Side-chain replacements in an antibody Fv against a DUF2958 protein

The target, a DUF2958 domain-containing protein from Flavobacteriaceae (possibly one domain of it): MKLINDELTKRFKEVGRQNKNPLVIAKFFDPAGSATWYATEYDGETNICFGYVTGLAFDEWGSFSITELEAIKRPFGLTIERDIHFKEIPFNTLMNTNF

The starting Fv: VH: QVQLPESGPRLVKPSETLSLTCSVSGESIDSSDDYWTWIRQHPGKGLEWIGNINFREFTNYSPSLKTRLTISIDTSKNQFYLRLNSATAADTAVYYCARQEAHRRRTVRLAKAIDVWGQGTTVTVSS VL: DIVMTQSPLSLPVTPGEPASISCRSSQSLVDSFFITYLDWYLQKPGQSPQLLIYLVSNRASGVPDRFSGSGSGTYFTLKISRVEAEDVGVYYCMQIRRGPRTFGQGTKVEIK

Backbone model:
């Protein structure tokens, strides 16, 4: 599945580099597990996001490659997916609703 | 070459605050991915991870220290800091600042290795 | 907290001979994508620690090929195929899988 489309690329450019309570612009998830990637920044030249990752090793901020996520194969033919219903939300607000 | 000299008082009295500074050179601390890290080494013992901070001031703290621990950052001075309140003799150690690289450049690796270490500074907590 | 246990704690070596250090974790270091979060560091006498091996088996930049890492799950091994005098120091394994990052207690390698 293509995780970042042209509309998201434009939105990441508009928002740019962010501070302590960043806007979470996109959410990716493993449908066969608990890993979730909350993207706040994206560099289209490198295809790398910055964001908050949960359900993997640590729940922590870091970079992750969209190229790598798109290449992951999960059981039953599943792949990493973008939550198409996700509405962008400030990180601290997201943490209060989901954690 | 990235260098991470530590500085601060070498002697701290019990119950006082242990405060250290890491001055980063050779790299701007507002790089988007790296975690700036404190690690200590107790006398005759091994290494203990303390905590880290990134340029957005997101922190991770060792649970055993977190009630006394503050890590902060000043990107305009290219420095990050350790404050450990209510010091005891158990806090006597060599303190290192270090860089935890979030990803190896633009690559696909998920490792967060501690690839650059400061020289270390000895702090003694004693009356 | 994941406890990392190294063996042996002291390893006298003769230059030119192989050496092996083991590290055991109290919990699996493998994630659901089969990445295993185990690094090795070397602290030479009078120096700060330096990264030697990351993610079980990958040599850090500038590390000679006589160093190799292997292992899976909860048991890991660092091997030196032919020890040299410059290889003395304390070797640490470290897990970055869960909770606070934790180190093994160290293995002191020294010349007989």

In the starting complex, VH lies along target strands bearing E41, F50 and E60 to S63, and reaches the loop from R17 to K20. VL meets the target loop from L56 to F58, while VL F33 nestles among target residues including W37, I72 and I80. All structures here are computed, and every verdict on binding is drawn from those models rather than from experiment.

Numbering is sequential along each chain. Antibody residues carry VH or VL, and all others belong to the target. Each variant is compared with the parent sequence, the best design so far.

1. VH D30, in CDR-H1, hydrogen-bonds to target R17 through its backbone. VH D30P: keep or toss, binding-wise?

Prediction: Either. Binding is about the same, and the parent stays. Proline preserves the backbone bond, which probably explains the tolerance, although VH K112 loses its hydrogen bond to the W61 backbone.

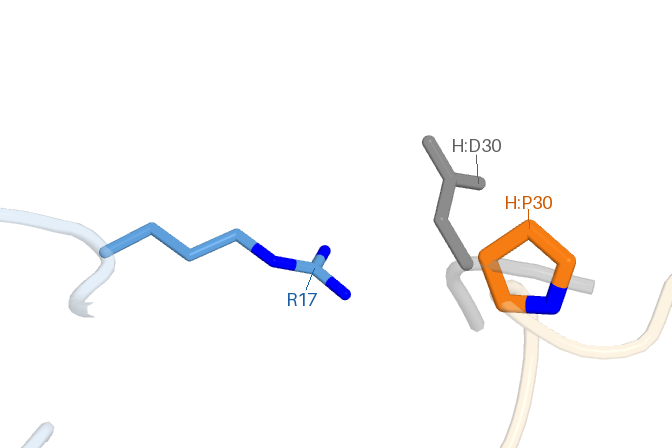
VH D30P beside target R17, with the old side chain gray, the new one orange and target residues blue. In every panel, a dashed line is a polar contact in that particular model; the text follows the consensus of the predictions, so the two can differ.

2. VH E57, in CDR-H2, rests against target K20 and forms a salt bridge with it. Might the VH E57Q variant be expected to bind more poorly?

Prediction: No; binding should be similar, so the parent stands. Neutral glutamine only grazes K20, suggesting that this charge pair contributes little.

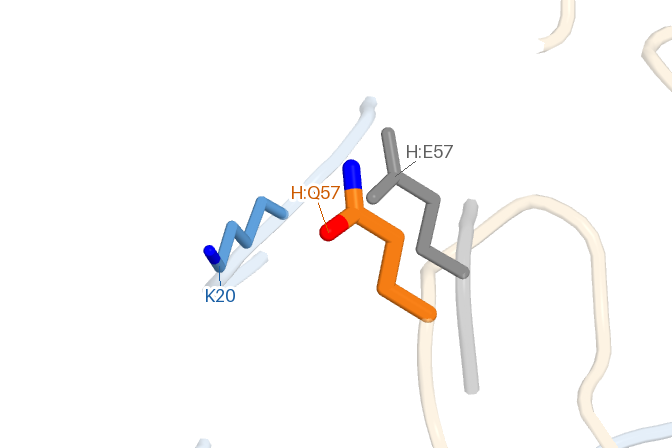
VH E57Q beside target K20.

3. VH F58, in CDR-H2, packs against target W61 and F91. What is the effect of VH F58L on binding?

Prediction: Neutral, and phenylalanine stays. Leucine contacts F50 and W61. Elsewhere, VH R56 loses its bond to Q18, while new contacts include a salt bridge from VH D30 to R17. These shifts may offset one another.

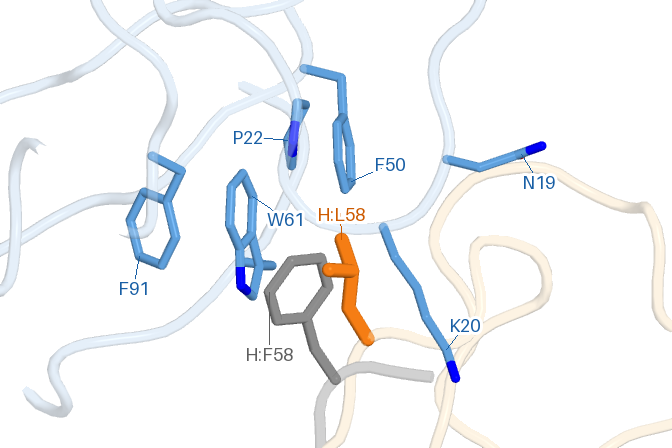
VH F58L with target N19, K20, P22, F50, W61 and F91.

4. VL R98, in CDR-L3, brushes target A57 and F58. VL R98E: keep or toss?

Prediction: Either. Binding hardly changes, and the parent is retained. Glutamate just skims target F58, and VH K112 loses its links to E60 and W61. This position seems too peripheral for its charge to matter much.

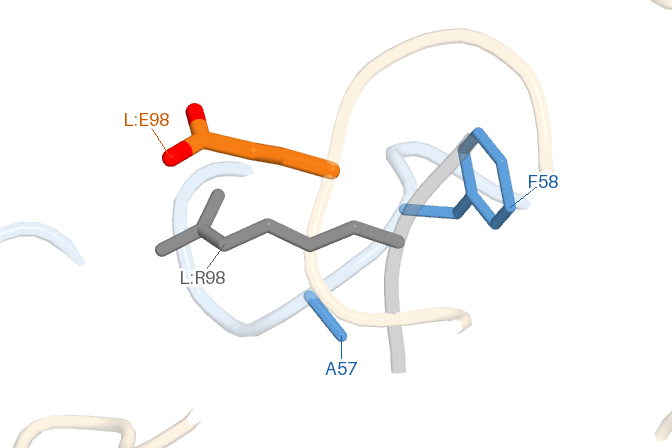
VL R98E near target A57 and F58.

5. VH R56, in CDR-H2, forms a salt bridge with target E41, hydrogen-bonds to the Q18 backbone and leans on F50. Might VH R56L be expected to weaken binding?

Prediction: No; it should bind far better, and it becomes the parent sequence. Leucine gives up both polar bonds but packs against N19, P22, F50 and W61, and VH F55 now reaches F50 too. Filling this largely nonpolar patch is apparently worth more than pairing with a charge at its rim.

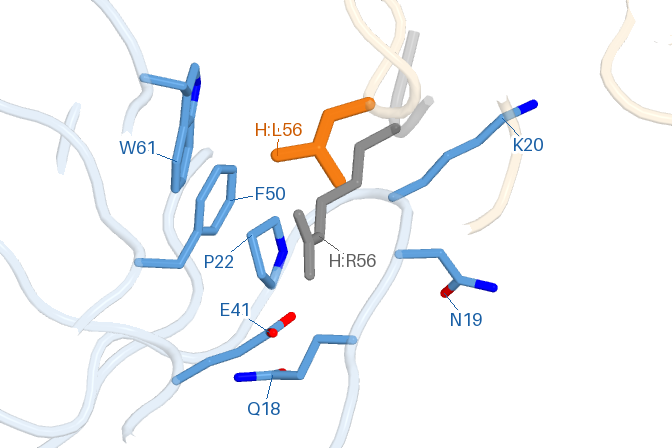
VH R56L with target Q18, N19, K20, P22, E41, F50 and W61.

6. VH L110, in CDR-H3, lies against target V53, G62 and S63. How does VH L110V affect binding?

Prediction: Neutral; the parent is unchanged. The shorter valine retains only S63. However, VH V108 gains a backbone hydrogen bond to W37 and VH R109 meets target L56, which may compensate.

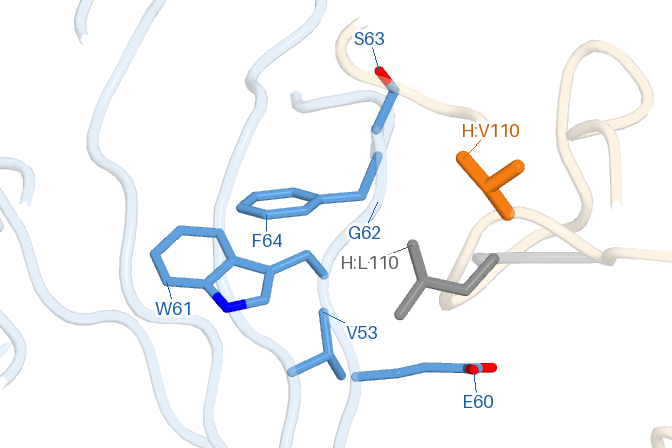
VH L110V beside target V53 and E60 through F64.

7. VH F58 still sits against target W61 and F91. VH F58M: keep or toss?

Prediction: Either. Binding is comparable, and phenylalanine remains. Methionine reaches both partners, so a long, flexible nonpolar chain can apparently stand in for the ring.

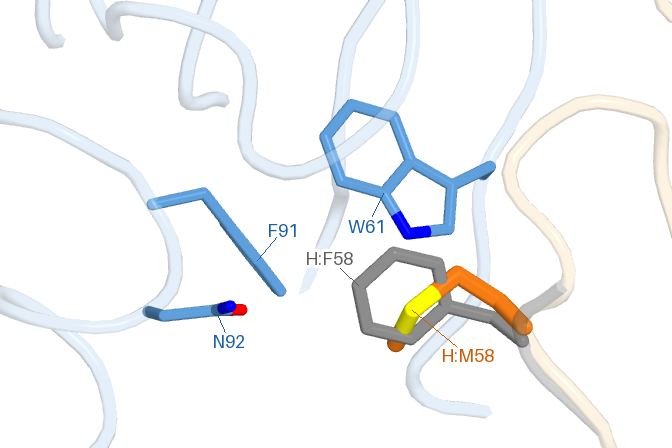
VH F58M with target W61, F91 and N92.

8. The parent now has VH L56 near VH F58, whose partners are target W61 and F91. Might VH F58L be expected to bind more poorly in this setting?

Prediction: Yes, much poorer binding is expected, and the variant is dropped. Leucine keeps both partners, but packing is lost between VH Y35 and E60, VH F55 and R17, and VH L110 and G62. The same replacement was neutral alongside VH R56. Perhaps the arrangement around VH L56 accommodates a short, branched neighbor less easily.

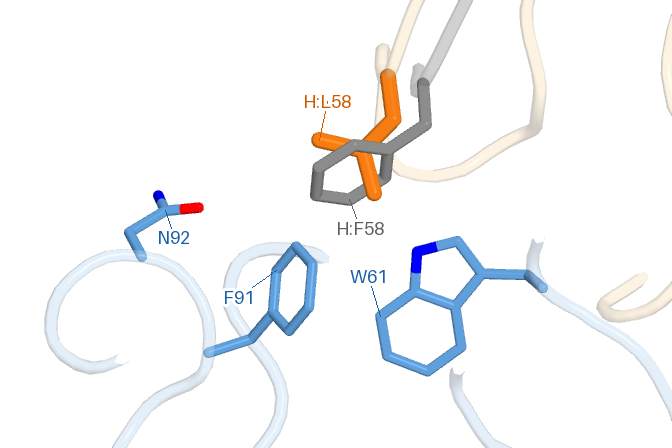
VH F58L with target W61, F91 and N92.

9. VL R101, in CDR-L3, packs against target F58 and forms a salt bridge with E60. What is the effect of VL R101M?

Prediction: Positive, and this variant is the new parent. Methionine loses the salt bridge but holds target F58, which VH W49 and VH N60 now also contact. VL D31 meets target L56. An uncharged neighbor probably helps the two chains close around the aromatic ring.

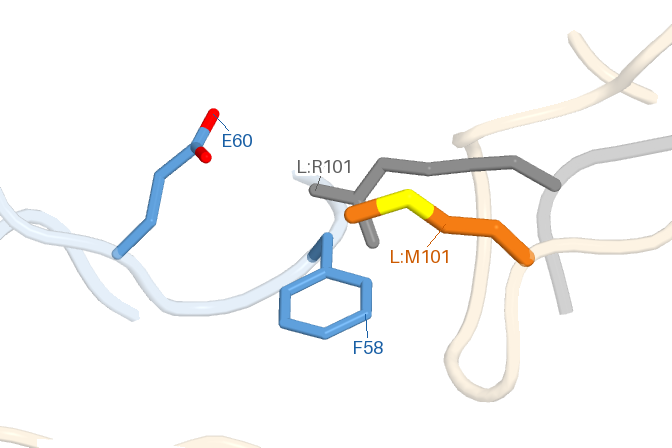
VL R101M with target F58 and E60.

10. VH N54, in CDR-H2, makes only glancing contact with target W61. VH N54D: keep or toss?

Prediction: Toss; binding worsens sharply. Aspartate touches W61 just as lightly, so the contacts do not explain the loss. One possibility is the cost of placing a negative charge in a sheltered spot.

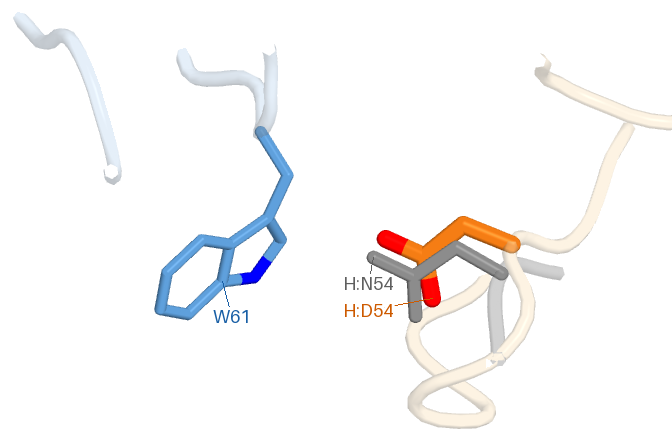
VH N54D beside target W61.

11. VH S32, in CDR-H1, scarcely reaches target R17. Might the VH S32K variant be expected to bind more poorly?

Prediction: No; it should bind better, and it is carried forward. Lysine packs along R17 and F50 and forms a salt bridge with E41, while VH D33 loses contact with F50. The likely benefit is that E41 regains a positive partner with VH L56 still in the nonpolar patch.

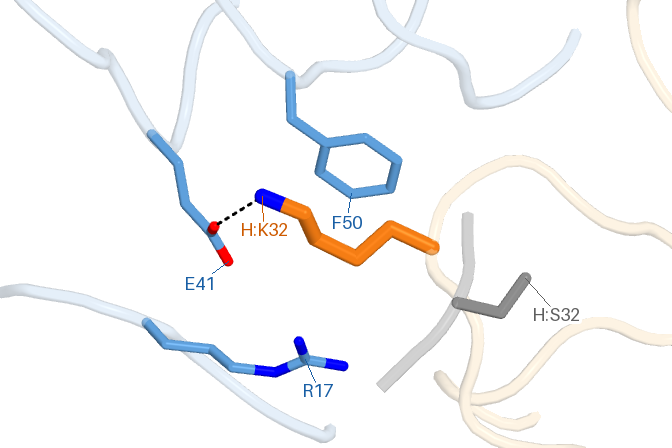
VH S32K with target R17, E41 and F50.

12. VH T107, in CDR-H3, grazes target E68. What does VH T107D do to binding?

Prediction: Neutral, so threonine stays. The new residue hydrogen-bonds to E68 through its backbone, and VH K112 packs against E60. Any gain may be offset by bringing two acidic side chains close together.

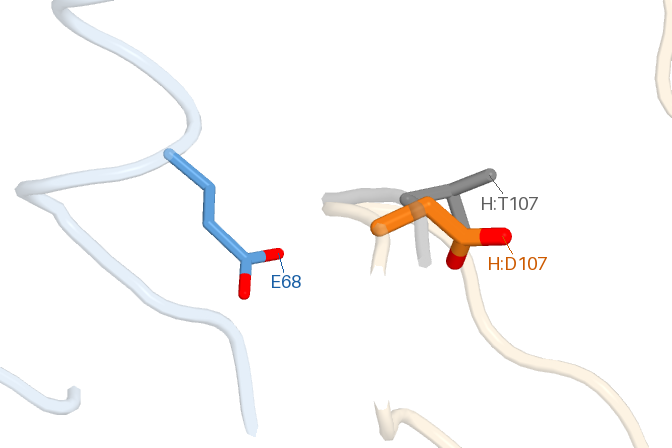
VH T107D beside target E68.

13. VL I96, in CDR-L3, lies at the fringe of target A57 and F58. VL I96F: keep or toss?

Prediction: Either. Binding is essentially unaffected, and the parent stands. VH R109 picks up target L56, but the phenylalanine remains marginal, so its extra bulk probably buries little.

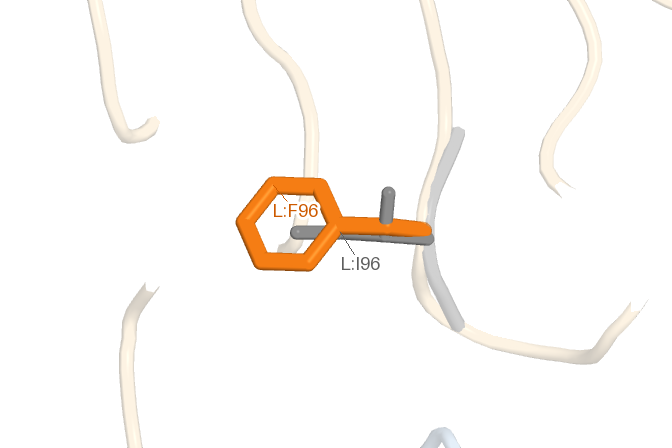
VL I96F, with no target residue close enough to be drawn.

14. VH L56 packs among target N19, P22, F50 and W61. Might VH L56K be expected to weaken binding?

Prediction: Yes, far poorer binding is expected, and leucine stays. Like the original arginine, lysine bonds to E41 and the Q18 backbone and packs only on F50. Among other shifts, VH K32 loses its salt bridge with E41 and VH D30 its bond to R17. The two lysines appear to compete for one acid while the nonpolar patch goes underfilled.

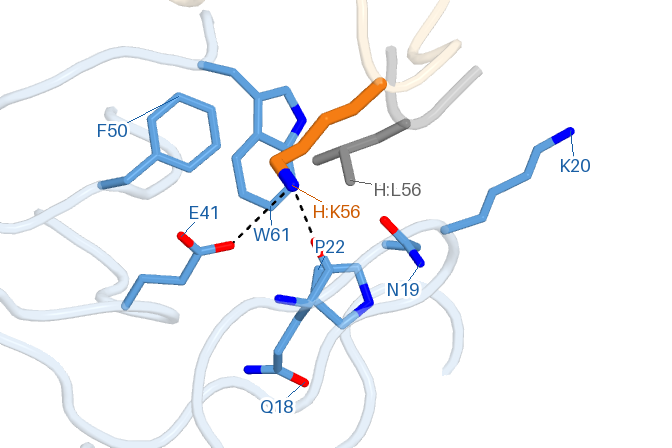
VH L56K with target Q18, N19, K20, P22, E41, F50 and W61.

15. VH R105, in CDR-H3, has no lasting contact with the target. What is the effect of VH R105K?

Prediction: Neutral, and the parent is kept. Lysine finds no steady partner either, and it preserves the charge, which likely explains the result.

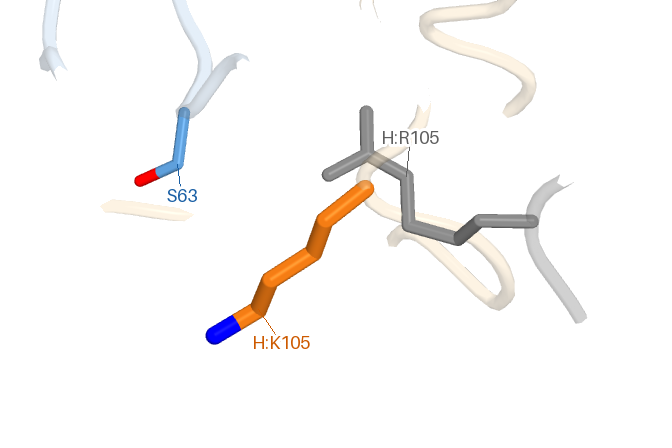
VH R105K near target S63, with the old binder laid onto the new pose.

16. VH L56 again starts against target N19, P22, F50 and W61. VH L56N: keep or toss?

Prediction: Toss; binding worsens. Asparagine is close to leucine in size but polar, and it packs only against N19. Losing the other three partners suggests that this position needs nonpolar character as well as a suitable size.

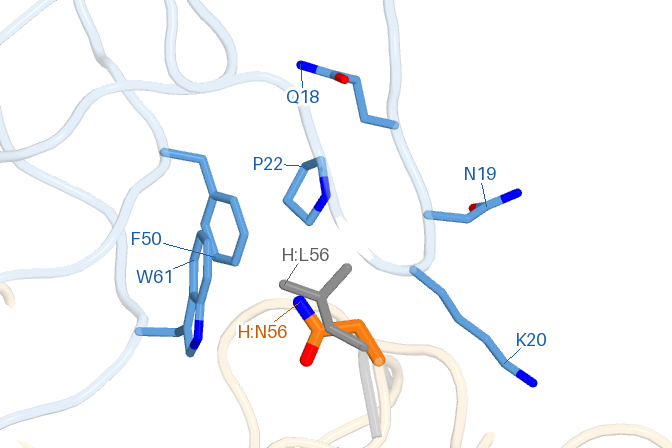
VH L56N with target Q18, N19, K20, P22, F50 and W61.

The best design carries VH S32K, VH R56L and VL R101M, and is predicted to bind far better than the starting Fv.

Its sequence: VH: QVQLPESGPRLVKPSETLSLTCSVSGESIDSKDDYWTWIRQHPGKGLEWIGNINFLEFTNYSPSLKTRLTISIDTSKNQFYLRLNSATAADTAVYYCARQEAHRRRTVRLAKAIDVWGQGTTVTVSS VL: DIVMTQSPLSLPVTPGEPASISCRSSQSLVDSFFITYLDWYLQKPGQSPQLLIYLVSNRASGVPDRFSGSGSGTYFTLKISRVEAEDVGVYYCMQIRRGPMTFGQGTKVEIK

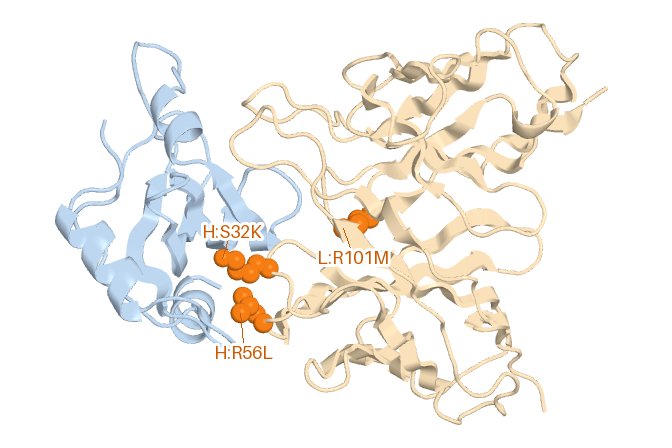
The final complex, with the target pale blue, the Fv pale orange and the side chains that differ from the start as orange spheres.

The predictions favor a binder that covers this target's aromatic surfaces with nonpolar side chains and pairs with charges from the side. They favor leucine at VH 56 against P22, F50 and W61, with lysine at VH 32 reaching E41. Beside them, VH 58 does well with phenylalanine or methionine against W61 and F91. At VL 101, methionine is preferred to arginine against target F58.

The final model also relies on positions that were never varied. VL F33 and VH V108 supply nonpolar packing around target W37, L56 and I72, VH R109 pairs with E60, and VH D33 and VH Y35 hydrogen-bond to S63 and W61.

The predictions argue against charged or polar residues at VH 56, aspartate at VH 54, and leucine at VH 58 when VH 56 is also leucine. A salt bridge alone is no reason to keep a residue: the modelled gains at VH 56 and VL 101 each come with giving one up.